Substitutions in a minibinder against the cysteine-rich protein YhjQ

Methionine is the signature residue of this site on the cysteine-rich protein YhjQ from Nitrosocosmicus. Its flexible, greasy side chain recurs along the target's helices, interspersed with other hydrophobic residues and a few polar ones. The binder is a helical miniprotein of 71 residues. Every structure and every effect on binding described here is computed, not measured.

Target sequence, possibly one domain of the protein: MNTSLINQKNQTCIDTCNECAMMCEACCTECMSNTEMAGMMGRCMMMCRDCALMCTMTAMMMARGSEYSKQMCEMCATICDACAMECEKMGNKMEACKECAEMCKKCAQECRNMMR

Starting binder: MAEELRRLREELSAEEFVDAAIERLSRSDSEMQRAMAKVLEVLKESGEPLAAEWGKGFVNIFIEYAPEVLD

Structure prediction before any mutation:
Amino acid sequence: MNTSLINQKNQTCIDTCNECAMMCEACCTECMSNTEMAGMMGRCMMMCRDCALMCTMTAMMMARGSEYSKQMCEMCATICDACAMECEKMGNKMEACKECAEMCKKCAQECRNMMR
Amino acid sequence: MAEELRRLREELSAEEFVDAAIERLSRSDSEMQRAMAKVLEVLKESGEPLAAEWGKGFVNIFIEYAPEVLD
């Protein structure tokens, strides 16, 4: 890997996607630990795990300078919006979900910025 | 497309499902679906031991949470 080729424009989006992936993993772990609400949190947990995967793949593709980075960002923004919506449903019950929703919205915005 | 991929997900192994998804998505009139196929091809060519499971997970994200991308 040649890190000297990482475009400064890409670096912001890469960093945001990595932060989002970490937040989504942490949120999923918090949801799994809450046995009293597990039935209510299933969709949120699944969405967080899937969003984390999407963000991680997007960051890697951008770091590689892939010609498909803009398409990945479009797909990532779509998934991050969906994840934010699911997390918001649980945000008044769990602070981690509120924080995750906000991070997903930020990530979607950064991905859309990359598509310009 | 979403209903076809949902059915195949239940019938096929992860590797078979990814191959079937690539075939169908690459033929699509949708630029986004063709891009999905290319992402799956990159994952498959990566040589990663879990590439098929990651590819299946990637497609499943859209089946479950954004099926409009597949229609």

Each candidate is made from, and compared with, the parent sequence, meaning the best design so far. Substitutions are always in the binder.

The first candidate has methionine in place of Ala35, which rests on target Gln71, and tyrosine in place of Phe62, which lies against target Met75. Should it be considered a gain-of-binding variant?

Prediction: No, it loses binding. No reliable bound arrangement emerges. Extra bulk at 35 or a hydroxyl among the target's methionines could be responsible, but the two cannot be separated.

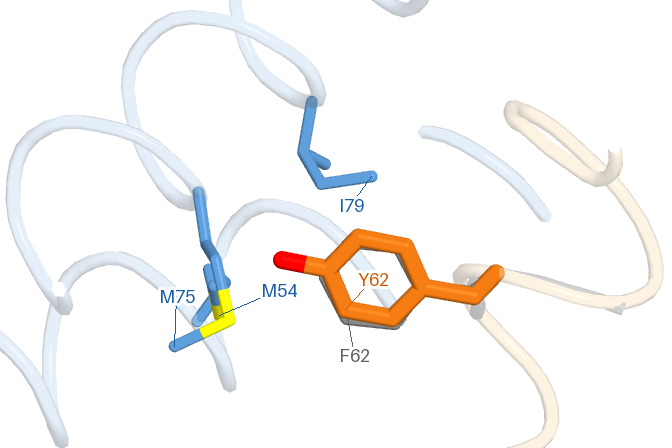
Tyrosine in place of Phe62 near target Met54, Met75 and Ile79, with the old side chain gray, the new one orange and the target's residues blue. These views use one predicted model apiece and draw its polar contacts as dashes; the text counts only contacts that most of the models share.

Binder Tyr65, on the fourth helix, meets target Arg43, Met47 and Asp50. Does histidine in its place make a better or a worse binder?

Prediction: A far better binder, and the new parent sequence. His65 stays against Met47 and Asp50 and forms a hydrogen bond to the aspartate, while binder Trp54 gains contact with target Met57. The smaller ring probably places a donor where the carboxylate can use it.

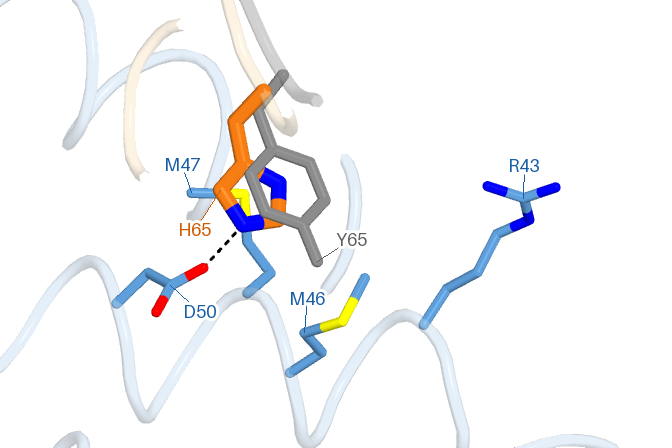
Histidine in place of Tyr65, with target Arg43, Met46, Met47 and Asp50.

Neither Lys44 nor Glu64 of the binder touches the target consistently. Is arginine in place of both likely to harm binding?

Prediction: No, likely neutral, so the parent stays. The binder's new Arg64 reaches target Met46 and forms a salt bridge with Asp50, but binder Leu43 and Trp54 lose their contacts with target Met57 and Met60, respectively. Gains and losses may cancel.

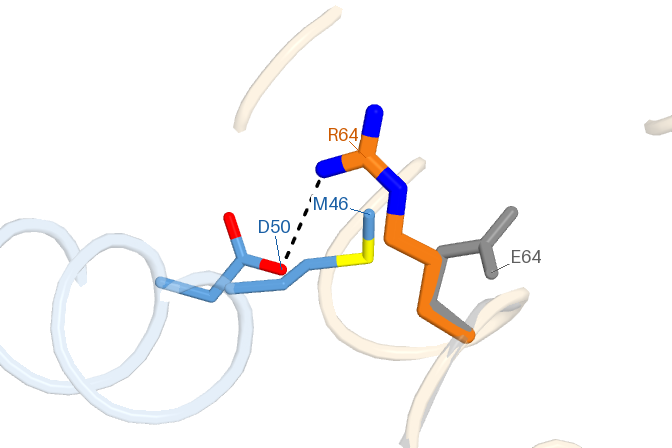
Arginine in place of Glu64, with target Met46 and Asp50.

Binder Met36, on the third helix, leans on target Met75, while binder Asn60 has no steady partner. Which way does affinity move with leucine in place of Met36 and lysine in place of Asn60?

Prediction: Sharply downward. The binder cannot be placed with confidence. Branched leucine may fit Met75 less well than a pliable methionine does, though the added charge could also contribute.

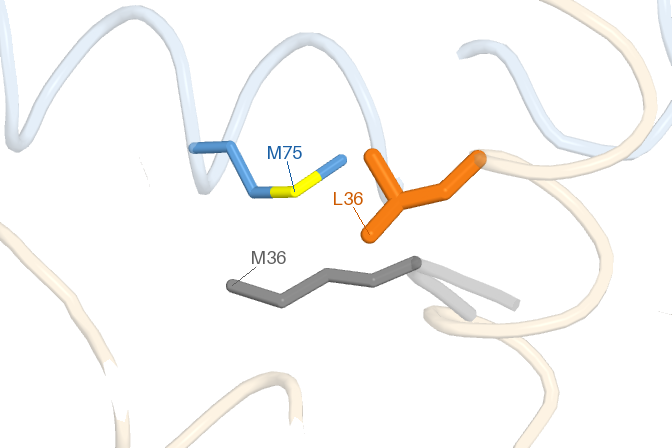
Leucine in place of Met36, beside target Met75.

Binder His65 touches target Met47 and hydrogen-bonds to Asp50, and Ala66, in the binder's adjoining loop, just grazes target Thr78 and Ile79. Does tryptophan in place of His65, with histidine in place of Ala66, improve on the parent sequence?

Prediction: No, a step backward. Trp65 keeps the hydrogen bond and spreads over target Arg43, Met46, Met47 and Asp50, and His66 meets Thr78. Binder Val39 gains target Met61, but binder Phe62 loses Ile79. The larger rings may disturb neighboring packing, and the hydrogen bond alone appears insufficient.

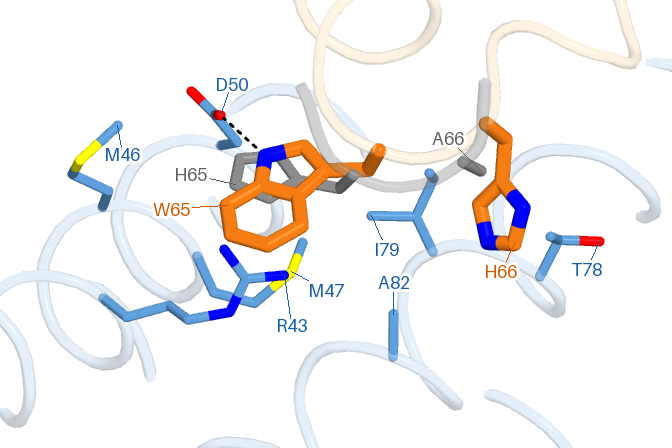
Tryptophan in place of His65 and histidine in place of Ala66, with target residues including Met47, Asp50, Thr78 and Ile79.

Binder Leu43 sits against target Met57. Should valine in its place be considered a gain-of-binding substitution?

Prediction: No, binding is neutral, and leucine stays. The shorter valine hardly reaches Met57, which suggests that this contact contributes little.

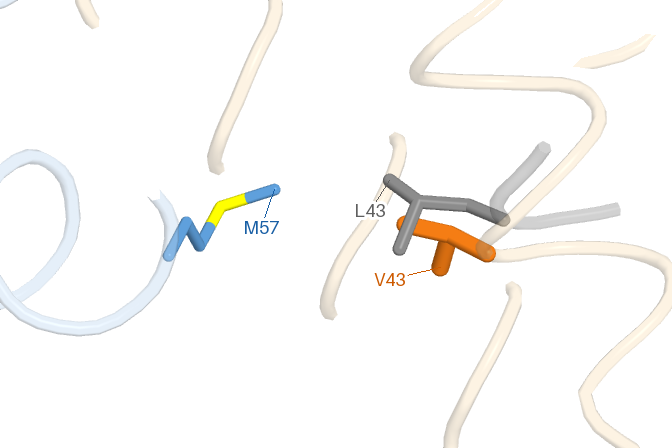
Valine in place of Leu43, beside target Met57.

Binder Ile61 nestles among target Asp50, Leu53, Met54 and Ile79, close to where His65 meets target Met47 and Asp50. Does glutamine in place of Ile61, with isoleucine in place of His65, give a better or a worse binder?

Prediction: A much worse binder, with no dependable bound structure. One substitution puts a polar amide in mostly greasy surroundings, and the other removes the hydrogen bond to Asp50. Either could explain the loss.

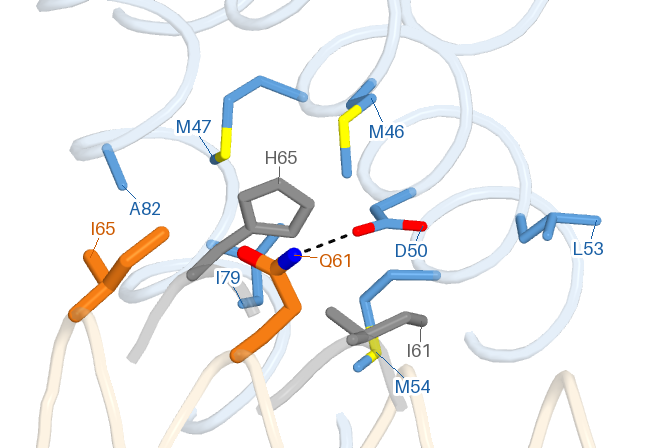
Glutamine in place of Ile61 and isoleucine in place of His65, with target residues including Met47, Asp50, Leu53, Met54 and Ile79.

Binder Phe58 is surrounded by target Met54, Met57, Met72 and Met75. Is tyrosine in its place likely to be harmful to binding?

Prediction: Yes, likely very harmful. The binder's placement becomes uncertain. The only addition is a hydroxyl, which probably crowds the pocket or gives up water without finding a good hydrogen-bond partner.

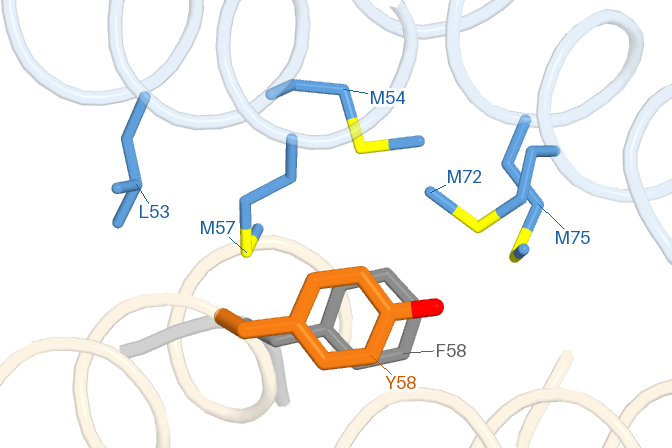
Tyrosine in place of Phe58, with target Leu53, Met54, Met57, Met72 and Met75.

Binder Phe62 covers target Met54, Met75 and Ile79. Which direction does affinity move with glycine in its place?

Prediction: Downward. Gly62 scarcely reaches Met75, and binder Leu43 and Trp54 lose their methionine contacts. Binder Glu31 gains a hydrogen bond to target Gln71, and Ala35 and Val39 pick up target Tyr68 and Met61, respectively. These apparently cannot replace the ring, and glycine may also loosen the helix.

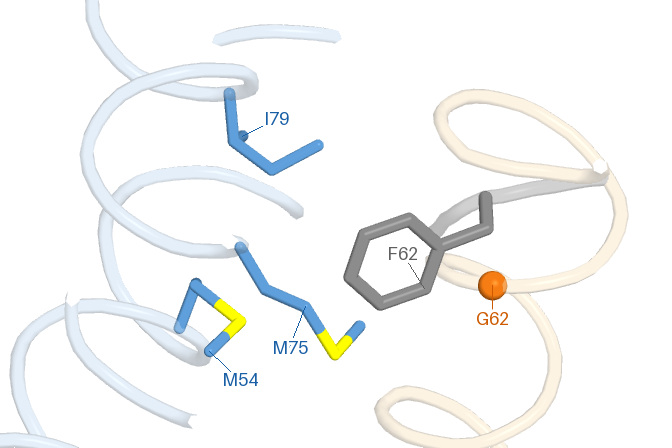
Glycine in place of Phe62, with target Met54, Met75 and Ile79.

Binder Met32 lies along target Glu74 and Met75, and His65 engages target Met47 and Asp50. Is a candidate with leucine in place of Met32 and tyrosine in place of His65 an improvement on the parent sequence?

Prediction: No, a large step backward. No trustworthy complex emerges. Restoring tyrosine reverses an earlier favorable substitution, making it the likelier cause, although leucine is not tested alone.

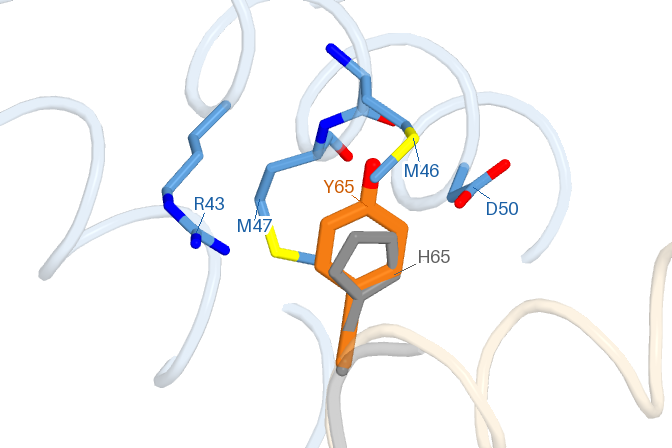
Tyrosine in place of His65, laid onto the earlier design's pose, with target Arg43, Met46, Met47 and Asp50.

Binder Lys38 rests on target Tyr68, and Phe58 occupies the methionine pocket. Should phenylalanine in place of Lys38, with methionine in place of Phe58, be considered a gain-of-binding variant?

Prediction: No, it loses binding heavily, and its docking is uncertain. A flexible methionine may anchor the pocket poorly, or a ring at 38 may crowd Tyr68.

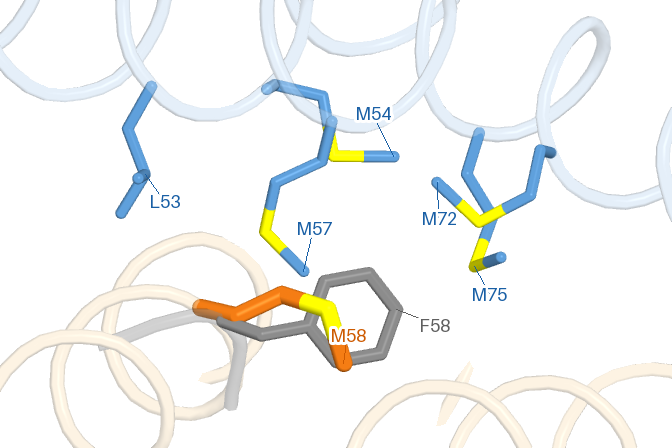
Methionine in place of Phe58, with target Leu53, Met54, Met57, Met72 and Met75.

Binder Phe58 contacts target Met54, Met57, Met72 and Met75, while binder Glu64 has no regular partner. Does isoleucine in place of Phe58, with alanine in place of Glu64, make a better or a worse binder?

Prediction: A better binder, and both substitutions enter the parent sequence. Ile58 keeps only Met57, and Ala64 makes no lasting contact. Binder Val39 gains target Gln71 and Met75, and binder Glu48 forms a salt bridge with target Arg64, though Leu43 leaves target Met57. The smaller isoleucine may let the helices settle more comfortably, but alanine could share the credit.

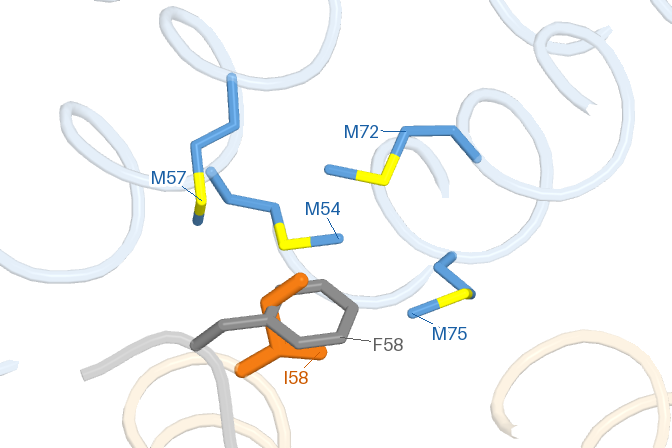
Isoleucine in place of Phe58, with target Met54, Met57, Met72 and Met75.

Binder Ile58 now touches target Met57, and His65 still meets target Met47 and Asp50. Is aspartate in place of Ile58, with glutamate in place of His65, likely to harm binding?

Prediction: Yes, likely very harmful. No convincing arrangement is found. Aspartate would bury a charge among methionines, and glutamate probably repels Asp50; either might suffice.

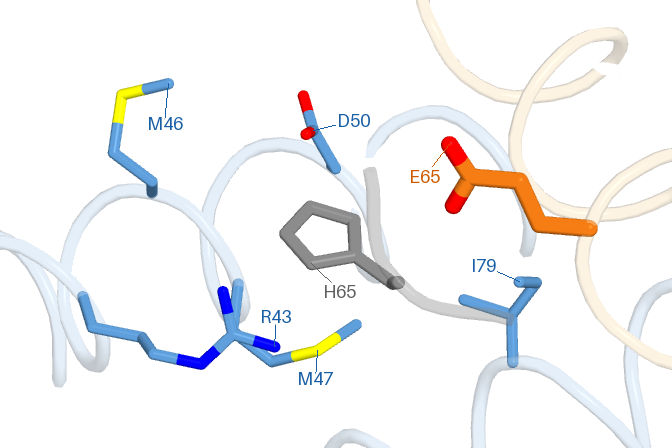
Glutamate in place of His65, laid onto the earlier design's pose, with target Arg43, Met46, Met47, Asp50 and Ile79.

Binder Met32 touches target Glu74 and Met75, whereas binder Gly57 has no consistent contact. Which way does affinity move with leucine in place of Met32 and serine in place of Gly57?

Prediction: Nowhere; it stays about level, and the parent is kept. Leu32 retains only Glu74, Ser57 brushes target Leu53, and binder Val42 gains target Met61. Methionine at 32 appears replaceable, at least in this pairing.

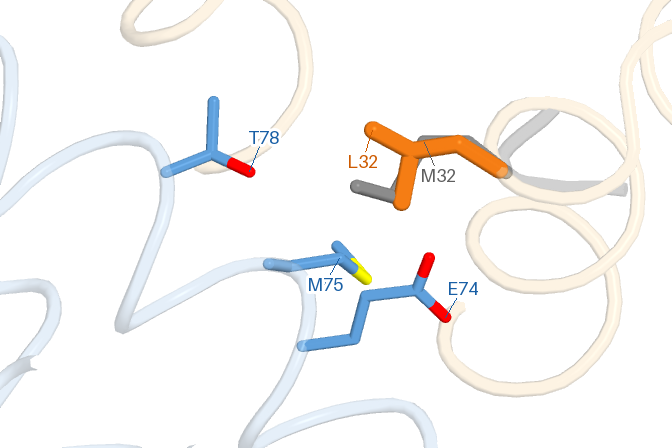
Leucine in place of Met32, with target Glu74, Met75 and Thr78.

Binder Val42 lies against target Tyr68, and Ala66 skims target Thr78 and Ile79. Does alanine in place of Val42, with valine in place of Ala66, improve on the parent sequence?

Prediction: Yes, an improvement, and both are carried forward. Ala42 still meets Tyr68, while Val66 settles onto Thr78. Less crowding at the tyrosine, fuller packing at the threonine, or both may account for the gain.

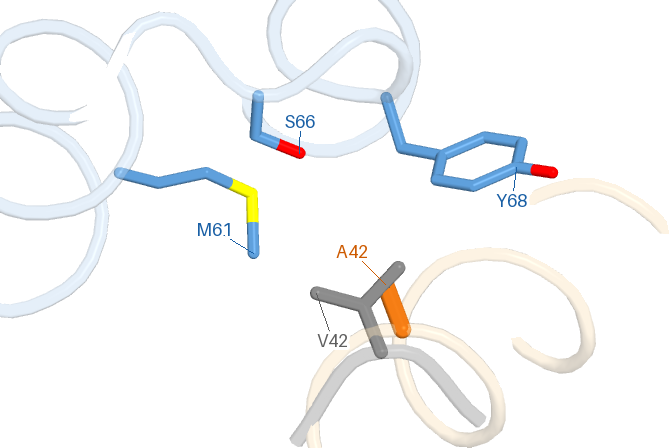
Alanine in place of Val42, with target Met61, Ser66 and Tyr68.

In this parent, binder Ile58 touches target Met57 and Met72. Should phenylalanine in its place be considered a gain-of-binding substitution?

Prediction: No, it loses a great deal of binding. The ring adds target Met54 and Met75, and binder Ile61 gains Leu53, yet binder Val39 loses Gln71 and Phe62 loses Thr78. This single reversal shows that isoleucine itself matters, perhaps because the larger ring holds its neighbors out of position.

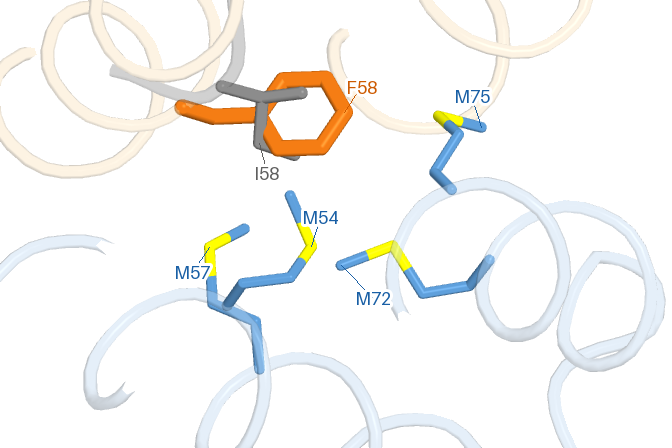
Phenylalanine in place of Ile58, with target Met54, Met57, Met72 and Met75.

Binder Phe62 spans target Met75, Thr78 and Ile79. Does methionine in its place make a better or a worse binder?

Prediction: A far worse binder. Met62 keeps Met75 and Ile79 but misses Thr78, while binder Val66 gains Ile79. The contacts change little for so large a loss; a flat, rigid ring may give support that a flexible chain cannot.

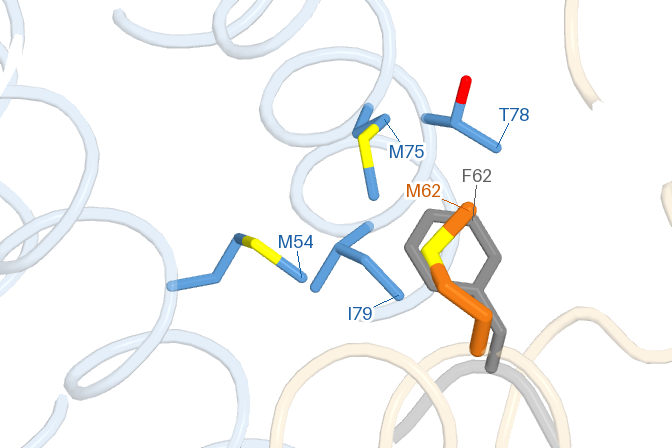
Methionine in place of Phe62, with target Met54, Met75, Thr78 and Ile79.

Binder Ala42 meets target Tyr68, and Val66 rests on target Thr78. Is valine in place of Ala42, with isoleucine in place of Val66, likely to harm binding?

Prediction: Yes, likely very harmful. Val42 keeps Tyr68, and Ile66 extends across target Thr78, Ile79 and Ala82. The contacts alone do not explain the loss, though either larger side chain may overfill its space.

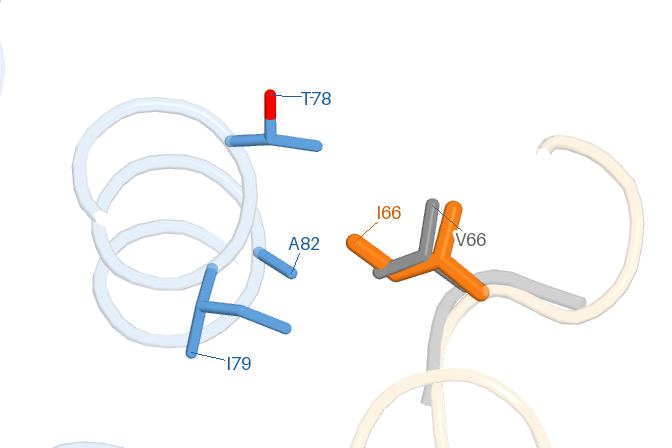
Isoleucine in place of Val66, with target Thr78, Ile79 and Ala82.

The best design overall carries alanine in place of Val42, isoleucine in place of Phe58, alanine in place of Glu64, histidine in place of Tyr65 and valine in place of Ala66. It is predicted to bind far better than the starting binder, with a confidently modelled interface.

Final binder: MAEELRRLREELSAEEFVDAAIERLSRSDSEMQRAMAKVLEALKESGEPLAAEWGKGIVNIFIAHVPEVLD

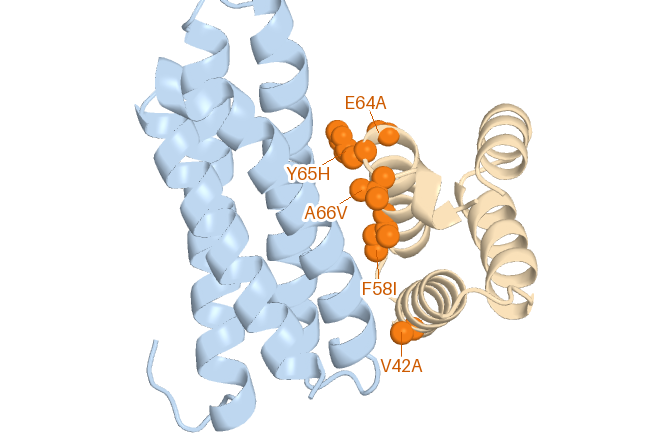
The whole final complex, with the target pale blue, the binder pale orange and the side chains that differ from the start as orange spheres.

The predictions favor a closely fitted hydrophobic face on the binder's fourth helix: compact Ile58 against target Met57 and Met72, Ile61 against target Met54 and Ile79, and the ring of Phe62 across target Met75, Thr78 and Ile79. Beside these, they favor His65, a modestly sized hydrogen-bond partner for target Asp50.

On the third helix, binder Met36 and Val39 help cover target Met75, and Lys38 rests on target Tyr68. Binder Trp54 covers target Met60, and binder Glu48 pairs with target Arg64. Small Ala42 and medium-sized Val66 are favored as a pair, while binder positions 32 and 43 tolerate the conservative changes tried.

The predictions argue against aromatic rings at 58, giving up phenylalanine at 62 and larger rings at 65. Candidates that put polar groups among the methionines, or an acid beside target Asp50, also fare poorly. On this target, a side chain that lets its neighbors fit is often expected to do better than one that touches more residues.